The target was a bacterial L-2-amino-thiazoline-4-carboxylic acid hydrolase, possibly a single domain of it. The site was a helical surface with hydrophobic, aromatic and charged side chains, which a 77-residue minibinder approached mainly through its helices 1 and 4. All structures and binding effects here were computed rather than measured, and may be mistaken.

Target sequence: MKDPVYEKAKNEIKLAVYFAKEMIAVLGEEKALDIIGKAYQNYSNDHFSEPYLEIPMEERFPKFKESLKSDSENNKIFNIVEESDTHIKVKFNRCPTYEVYKDYGIPEVCKKYCDTDFEAFKKVHPNLKVVREHEIAYGDTYCDHCWVLEE

Starting binder, the first parent: DEEKEELLERMLDVVENYVDESGDEDDEELADFFERIIDEAFTDDDFDFDDYDGFFDFFDDPAFKMMLDLFKAFLNQ

Predicted starting complex, target first:
């Protein structure tokens, strides 16, 4: 049995993991990954923006930063390394979602999920941009997400 | 068409196995509805998954929501 953080991530995504494996087996990797990427983009666009739909635009980034700080204290898979009124940067020392996809033999699907971030956070706030120089799903030992509120 | 039929059968098996493992009545109701949707997709040339979007809003389970987005994307190919 893996640790509680892994098990939580697994329980949250295991149906999607199972479906993605069947899609690859039947359709082949290239076609399946194209469909999966589009589906995960739609999922992330809705999932990331839903908590902010009733929140005034000027309050969204402060609320987003509060949520990151709370998650950092509660789950301990990342730390806040920089913060200002217009940016917040974190360091993920592990990614439970990637660990699950890897354990099920489809780590390439996780890349499709991670790549949704670049458009999905624009649904939270149109001037909100996320950048990463290191990504665990792409072979790095950590992720360094930096969210920047641009003018 | 043979790929579509095979994948739909495999997806139904995935849901049925999940429900057997969970034992949650809400999961059973979702699985029954999912099975019905698949049956209509096989038998109705005018089937449109978007007609059922409102029903899925009642299920507040991230695992199901992500899975349903995959299923919807496949059906709308």
């Amino acid at each position: 049995m893996k640790d509680p953080v892994y098990e939580k991530a697994k329980n949250e995504i295991k149906l999607a993991v199972y479906f993605a494996k069947e899609m690859i087996a039947v359709l082949g990797e290239e076609k399946a990954l194209d469909i999966i990427g589009k589906a995960y983009q739609n999922y992330s666009n809705d999932h990331f923006s839903e908590p902010y739909l009733e929140i005034p635009m000027e309050e969204r980034f402060p609320k987003f930063k509060e949520s990151l700080k709370s998650d950092s204290e509660n789950n301990k898979i990342f730390n806040i390394v920089e913060e200002s009124d217009t940016h917040i940067k974190v360091k993920f020392n592990r990614c439970p979602t990637y660990e699950v996809y890897k354990d099920y033999g489809i780590p390439e699907v996780c890349k499709k999920y991670c790549d949704t971030d670049f458009e999905a956070f624009k649904k939270v706030h149109p001037n909100l941009k996320v950048v990463r120089e290191h990504e665990i799903a792409y072979g790095d030992t950590y992720c360094d997400h930096c969210w920047v509120l641009e003018e | 068409d043979e790929e579509k039929e095979e994948l739909l059968e495999r997806m139904l098996d995935v849901v049925e196995n999940y429900v057997d493992e969970s034992g949650d009545e809400d999961d059973e109701e979702l699985a029954d509805f999912f099975e019905r949707i698949i049956d209509e997709a096989f038998t109705d040339d005018d089937f449109d998954f978007d007609d059922y979007d409102g029903f899925f809003d009642f299920f507040d389970d991230p695992a199901f929501k992500m899975m349903l987005d995959l299923f919807k994307a496949f059906l709308n190919q």

Phe64Leu + Leu70Ala changed two residues on binder helix 4. Phe64 had rested on target Leu15, and Leu70 among target Ala16, Met23, Ile36, Ala39 and Tyr40. With both mutations, predicted binding went down, and no reliable pose emerged. Both side chains shrank, and alanine in particular probably left hydrophobic space unfilled.

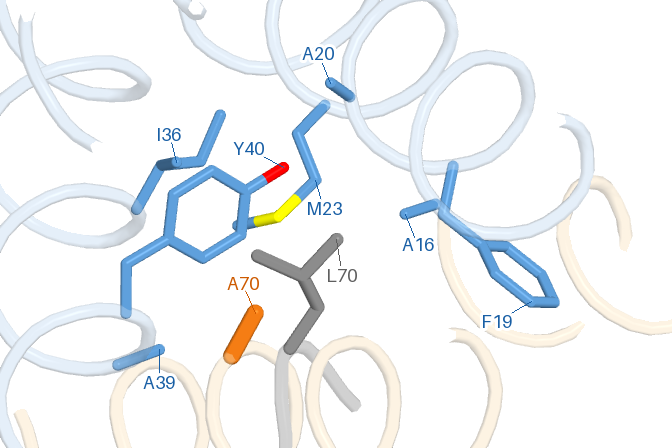
Leu70Ala near target Ala16, Met23, Ile36 and Tyr40, with the old side chain gray, the new one orange and target residues blue. These views use one predicted model apiece and draw its polar contacts as dashes; a bond that most other predictions lack is treated as absent in the text.

In Met67Leu + Gln77Arg, the methionine had touched target Leu15 and Phe19, and the terminal glutamine target Ile35. Versus the parent, the mutant was predicted to bind worse. Its placement was uncertain. Branched leucine may have fitted less easily than flexible methionine, or the added charge may have been unwelcome.

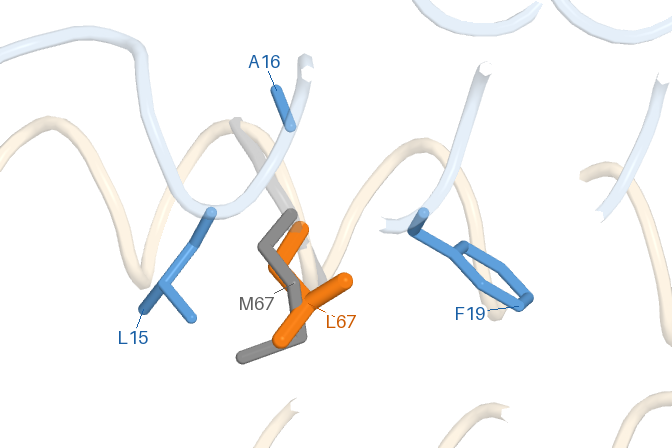
Met67Leu beside target Leu15, Ala16 and Phe19.

Leu7Pro + Val15Arg altered binder helix 1, where Leu7 had met target Glu22, Met23, Val26 and Leu27, and Val15 target Phe19. The pair was strongly affinity-reducing in the prediction, which gave no dependable pose. Proline disrupts helical hydrogen bonding, and arginine put a charge at a greasy contact, so either could have been responsible.

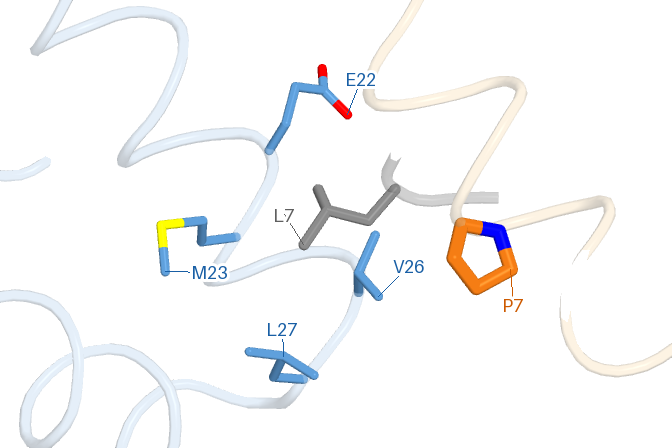
Leu7Pro with target Glu22, Met23, Val26 and Leu27.

Met11Tyr + Ala63Asn replaced a methionine lying against target Phe19 and Met23, and an alanine that touched target Glu12 and shared a backbone hydrogen bond with it. The model indicated impaired binding. The complex was too uncertain to read, though both replacements were larger and more polar and may have been hard to accommodate.

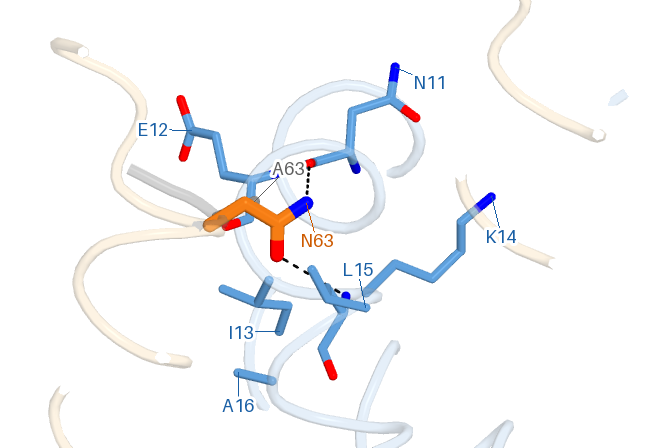
Ala63Asn alongside target Asn11 through Ala16.

In Leu7Lys + Arg10Tyr, the leucine had sat by target Met23, Val26 and Leu27, while the arginine had touched Val26 and formed a salt bridge with target Glu22. Scoring suggested essentially unchanged binding, and the parent was kept. Lys7 found no stable contact, but Tyr10 lay on Val26 and hydrogen-bonded to Glu22, including its backbone. Binder Val14, Glu21 and Phe34 gained contacts, while Glu3, Glu6 and Met11 lost some. This rearrangement may have offset the missing leucine.

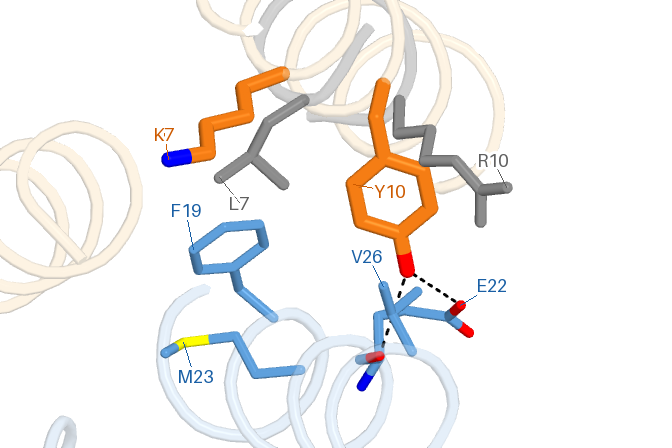
Arg10Tyr and Leu7Lys near target Phe19, Glu22, Met23 and Val26, with the old binder laid onto the new pose.

Arg10Tyr + Gln77Arg changed the binder residues touching target Glu22 and Val26 at one end of the site and Ile35 at the other. When these were combined, predicted binding fell sharply, leaving no trustworthy pose. Tyr10 had been tolerated alongside Lys7, so its effect may have depended on context. Arg77, now seen in two unfavorable mutants, was also a suspect.

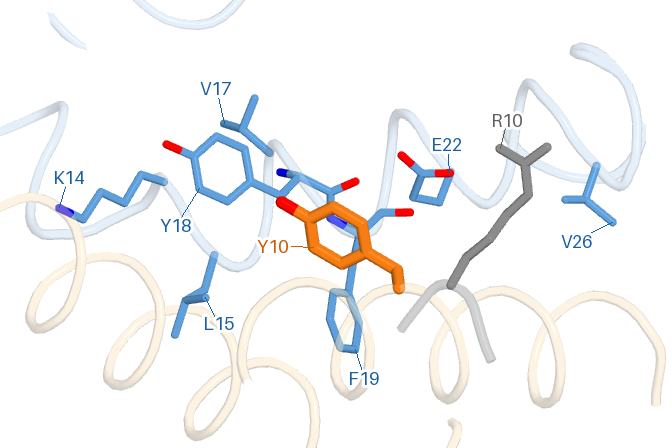
Arg10Tyr near target Tyr18, Phe19, Glu22 and Val26, with the mutant laid onto the parent's pose.

Arg10Trp + Met67Arg replaced the binder's salt bridge to target Glu22 and its methionine against target Leu15 and Phe19. Relative to the parent, it was predicted to bind far worse and could not be placed with confidence. Losing an ion pair while pushing a charge into a hydrophobic patch was a plausible cause.

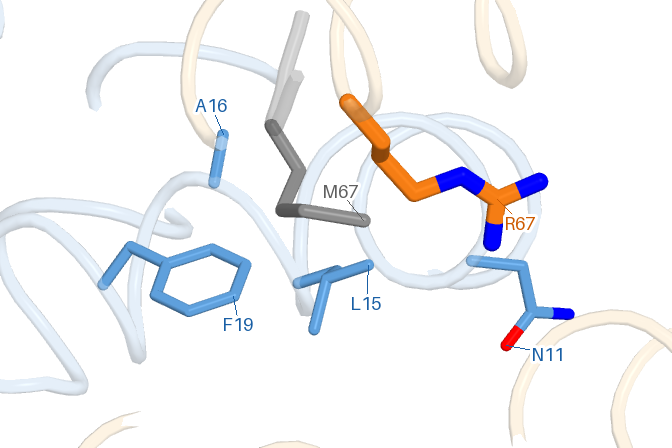
Met67Arg among target Asn11, Leu15, Ala16 and Phe19.

Glu6Tyr + Lys65Glu involved peripheral binder residues: Glu6 had touched target Val26, and Lys65 had only grazed target Tyr43 and Glu50. The combination was modelled as affinity-reducing, with no well-defined pose. Glu65 might have been repelled by Glu50, but such light contacts explained little.

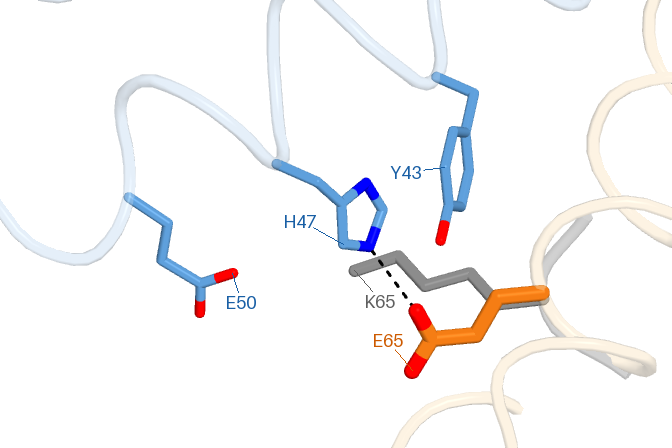
Lys65Glu near target Tyr43, His47 and Glu50.

Leu7Phe + Arg10Met changed adjacent turns of binder helix 1, both of which had contacted target Glu22 and Val26. The model pointed to severely impaired binding and did not settle on a pose. Methionine could not keep the salt bridge, and a rigid ring may have fitted poorly in the leucine's place.

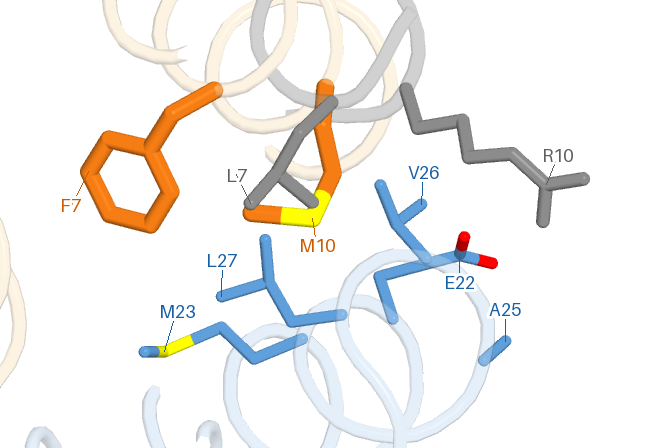
Arg10Met and Leu7Phe with target Glu22, Met23, Ala25, Val26 and Leu27.

Leu7Glu + Leu70Met replaced two binder leucines flanking target Met23, the first also touching Val26 and Leu27, the second Ile36 and Tyr40. Scoring suggested poorer binding. No credible pose was available, but Glu7 would have brought negative charge near target Glu22 and nonpolar side chains. The effect of the milder Met70 could not be separated.

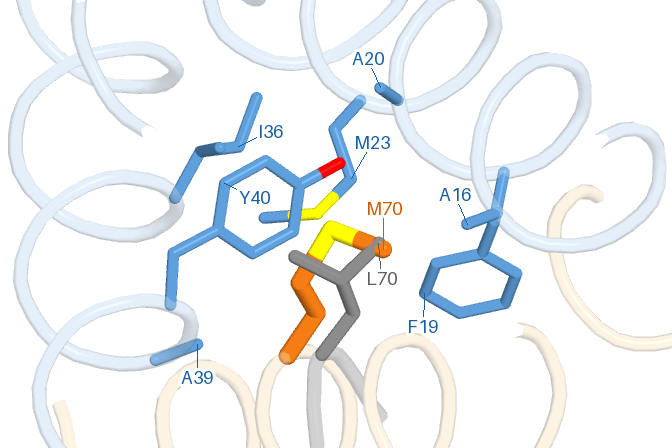
Leu70Met surrounded by target Ala16, Phe19, Met23, Ile36 and Tyr40.

In Ala63Ser + Asp69Gln, the alanine had held the backbone hydrogen bond to target Glu12, and the aspartate had leaned on target Tyr43. With these mutations, predicted binding went up, and the mutant became the parent. Ser63 kept that bond, touched target Ile13 and added hydrogen bonds to the backbone of Lys14 and Leu15. Gln69 reached target Ala39 as well as Tyr43. A small hydroxyl probably suited the exposed backbone, and a longer, neutral side chain may have packed better than aspartate.

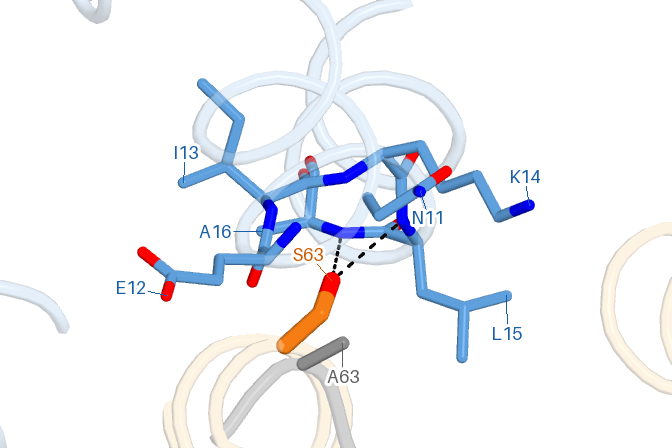
Ala63Ser beside target Glu12, Ile13, Lys14 and Leu15.

Glu6Ala + Leu70Arg changed the glutamate by target Val26 and the leucine enclosed by target Ala16, Phe19, Met23, Ile36, Ala39 and Tyr40. Against the new parent, it was predicted to bind much worse. No reliable pose remained, most likely because a long, charged side chain was ill-suited to that hydrophobic pocket.

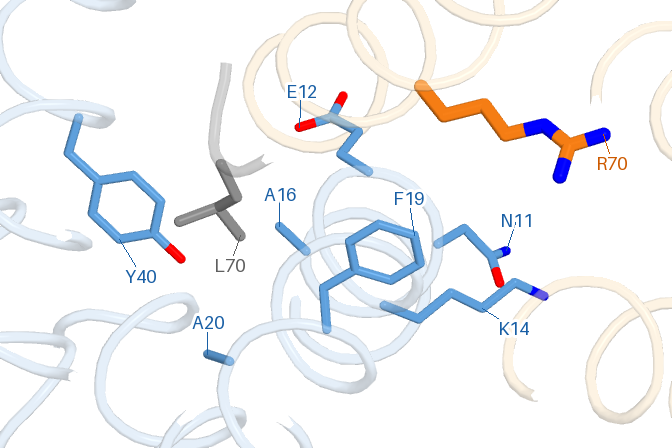
Leu70Arg near target Ala16, Phe19, Ala20 and Tyr40, with the mutant laid onto the parent's pose.

In Met11Phe + Val14Ile, both original residues had touched target Phe19, with Met11 also reaching Met23 and Val14 also Tyr18. The pair was computed to be affinity-enhancing and was carried forward. Phe11 contacted only Phe19, while Ile14 kept the valine's partners. Binder Pro62 picked up target Glu12, binder Val15 left Phe19, and binder Tyr18 left target Lys14. Since contacts did not broaden, the benefit may have come from snugger nonpolar packing around the Phe19 ring.

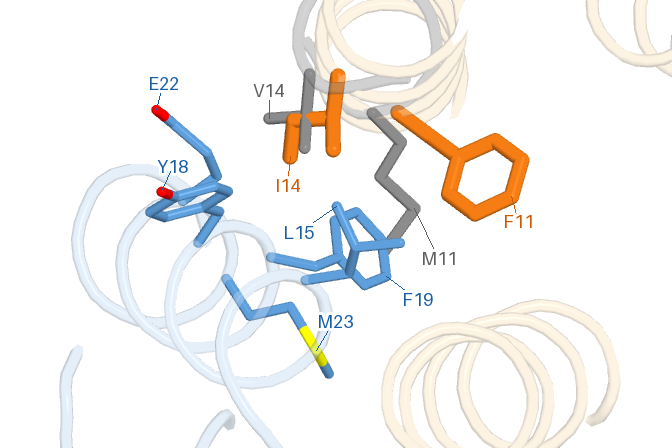
Val14Ile and Met11Phe with target Leu15, Tyr18, Phe19, Glu22 and Met23.

Leu7Phe + Phe11Ile exchanged a leucine spanning target Phe19, Glu22, Met23, Val26 and Leu27, and the newly introduced ring on Phe19. The model showed greatly impaired binding. Ile11 still touched Phe19, but Phe7 reached neither Phe19 nor Leu27. Binder Ile14, Pro62 and Ser63 also lost contacts, although Phe74 gained target Met23 and Gln77 hydrogen-bonded to target Lys31. Helix 1 probably sat less well, consistent with the earlier Phe7 mutant.

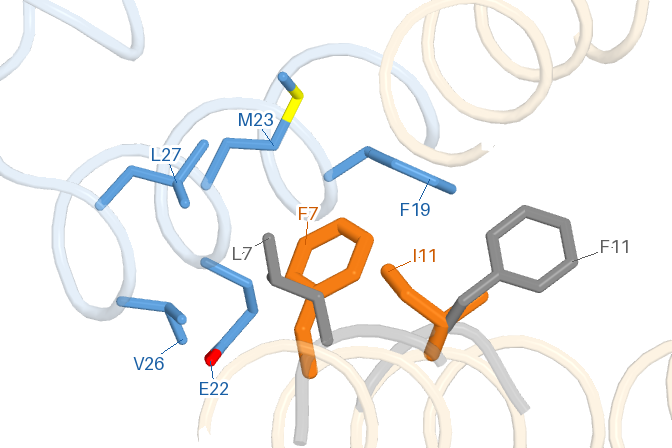
Leu7Phe and Phe11Ile against target Phe19, Glu22, Met23, Val26 and Leu27.

Gln69Trp + Leu70Tyr replaced the glutamine on target Ala39 and Tyr43 and the leucine in the pocket, whose lining now included target Ala20. Scoring suggested far poorer binding. Yet Trp69 extended to target Asn42 and Asp46, and Tyr70 kept the pocket contacts while hydrogen-bonding to Tyr40 and the Ala16 backbone. Helix 1 regained some contacts, whereas binder Met66 lost target Tyr113 and Phe74 lost target Leu27. The contacts alone did not explain the drop, though crowding or burial of the hydroxyl might have.

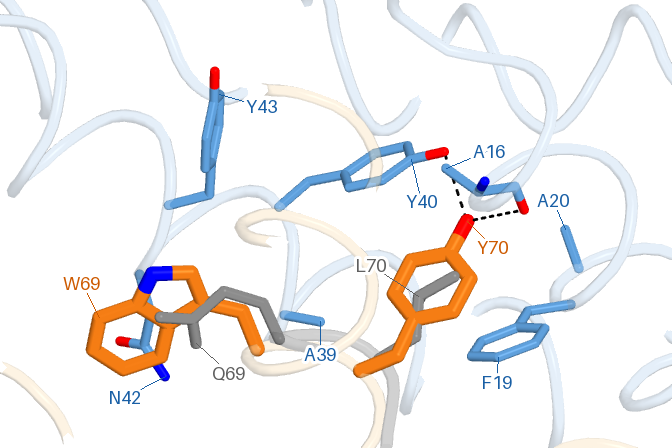
Leu70Tyr and Gln69Trp near target Ala16, Phe19, Tyr40, Asn42 and Tyr43.

In Tyr18Phe + Asp57Lys, binder Tyr18 had rested on target Leu15, while Asp57, on helix 3, had no lasting target contact. Making both raised predicted binding, and the mutant replaced the parent. Phe18 stayed on Leu15, Lys57 remained out of contact, and Ser63 lost its hydrogen bonds to the Lys14 and Leu15 backbone. The contacts gave no clear explanation. Removing a hydroxyl beside leucine may have helped, as may making a very acidic binder less negative.

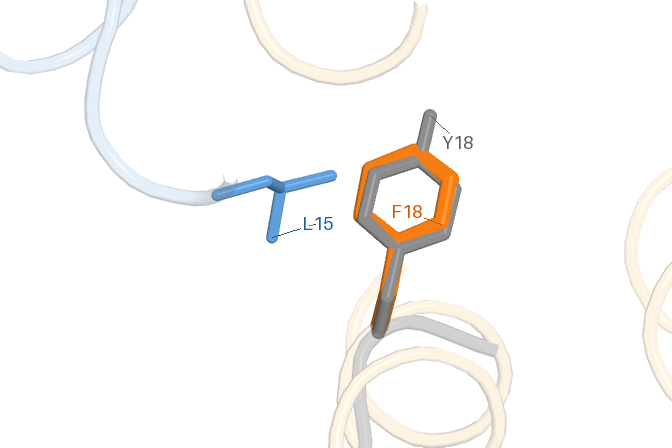
Tyr18Phe next to target Leu15.

The best design overall carried Met11Phe + Val14Ile + Tyr18Phe + Asp57Lys + Ala63Ser + Asp69Gln. It was predicted to bind far better than the start, with a confidently modelled interface.

Final binder sequence: DEEKEELLERFLDIVENFVDESGDEDDEELADFFERIIDEAFTDDDFDFDDYDGFFKFFDDPSFKMMLQLFKAFLNQ

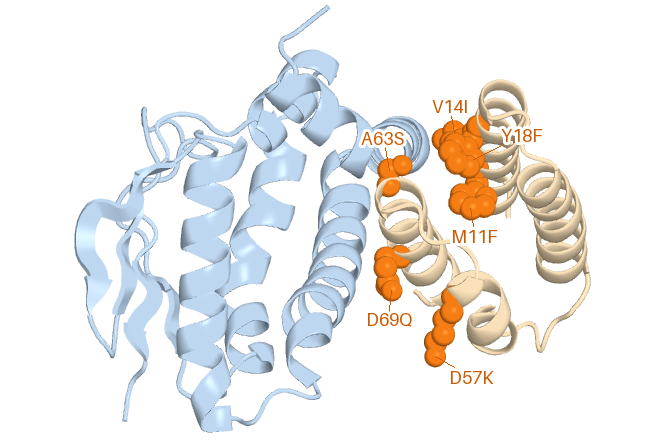
The final complex, with the target pale blue, the binder pale orange and side chains that differ from the start as orange spheres.

The predictions favored close hydrophobic packing around target Leu15, Phe19 and Met23, supplied by binder Phe11, Ile14, Phe18, Phe64, Met67 and Phe71. Leucine was the preferred residue at binder position 70, in the pocket by target Ile36 and Tyr40, and at position 7, by Val26 and Leu27. Binder Met66 and Phe74 extended this nonpolar surface. At the rim, the favored design had a small polar Ser63 by target Glu12, a neutral Gln69 by Tyr43, and salt bridges from Arg10 to target Glu22 and from Glu3 to target Lys31.

The predictions argued against proline in helix 1, charges at positions 15, 67 or 70, a ring at 7, and shrinking or enlarging Leu70. Extra contacts did not reliably mean better predicted binding. Because mutations always came in pairs, these preferences were inferences rather than isolated effects of single residues.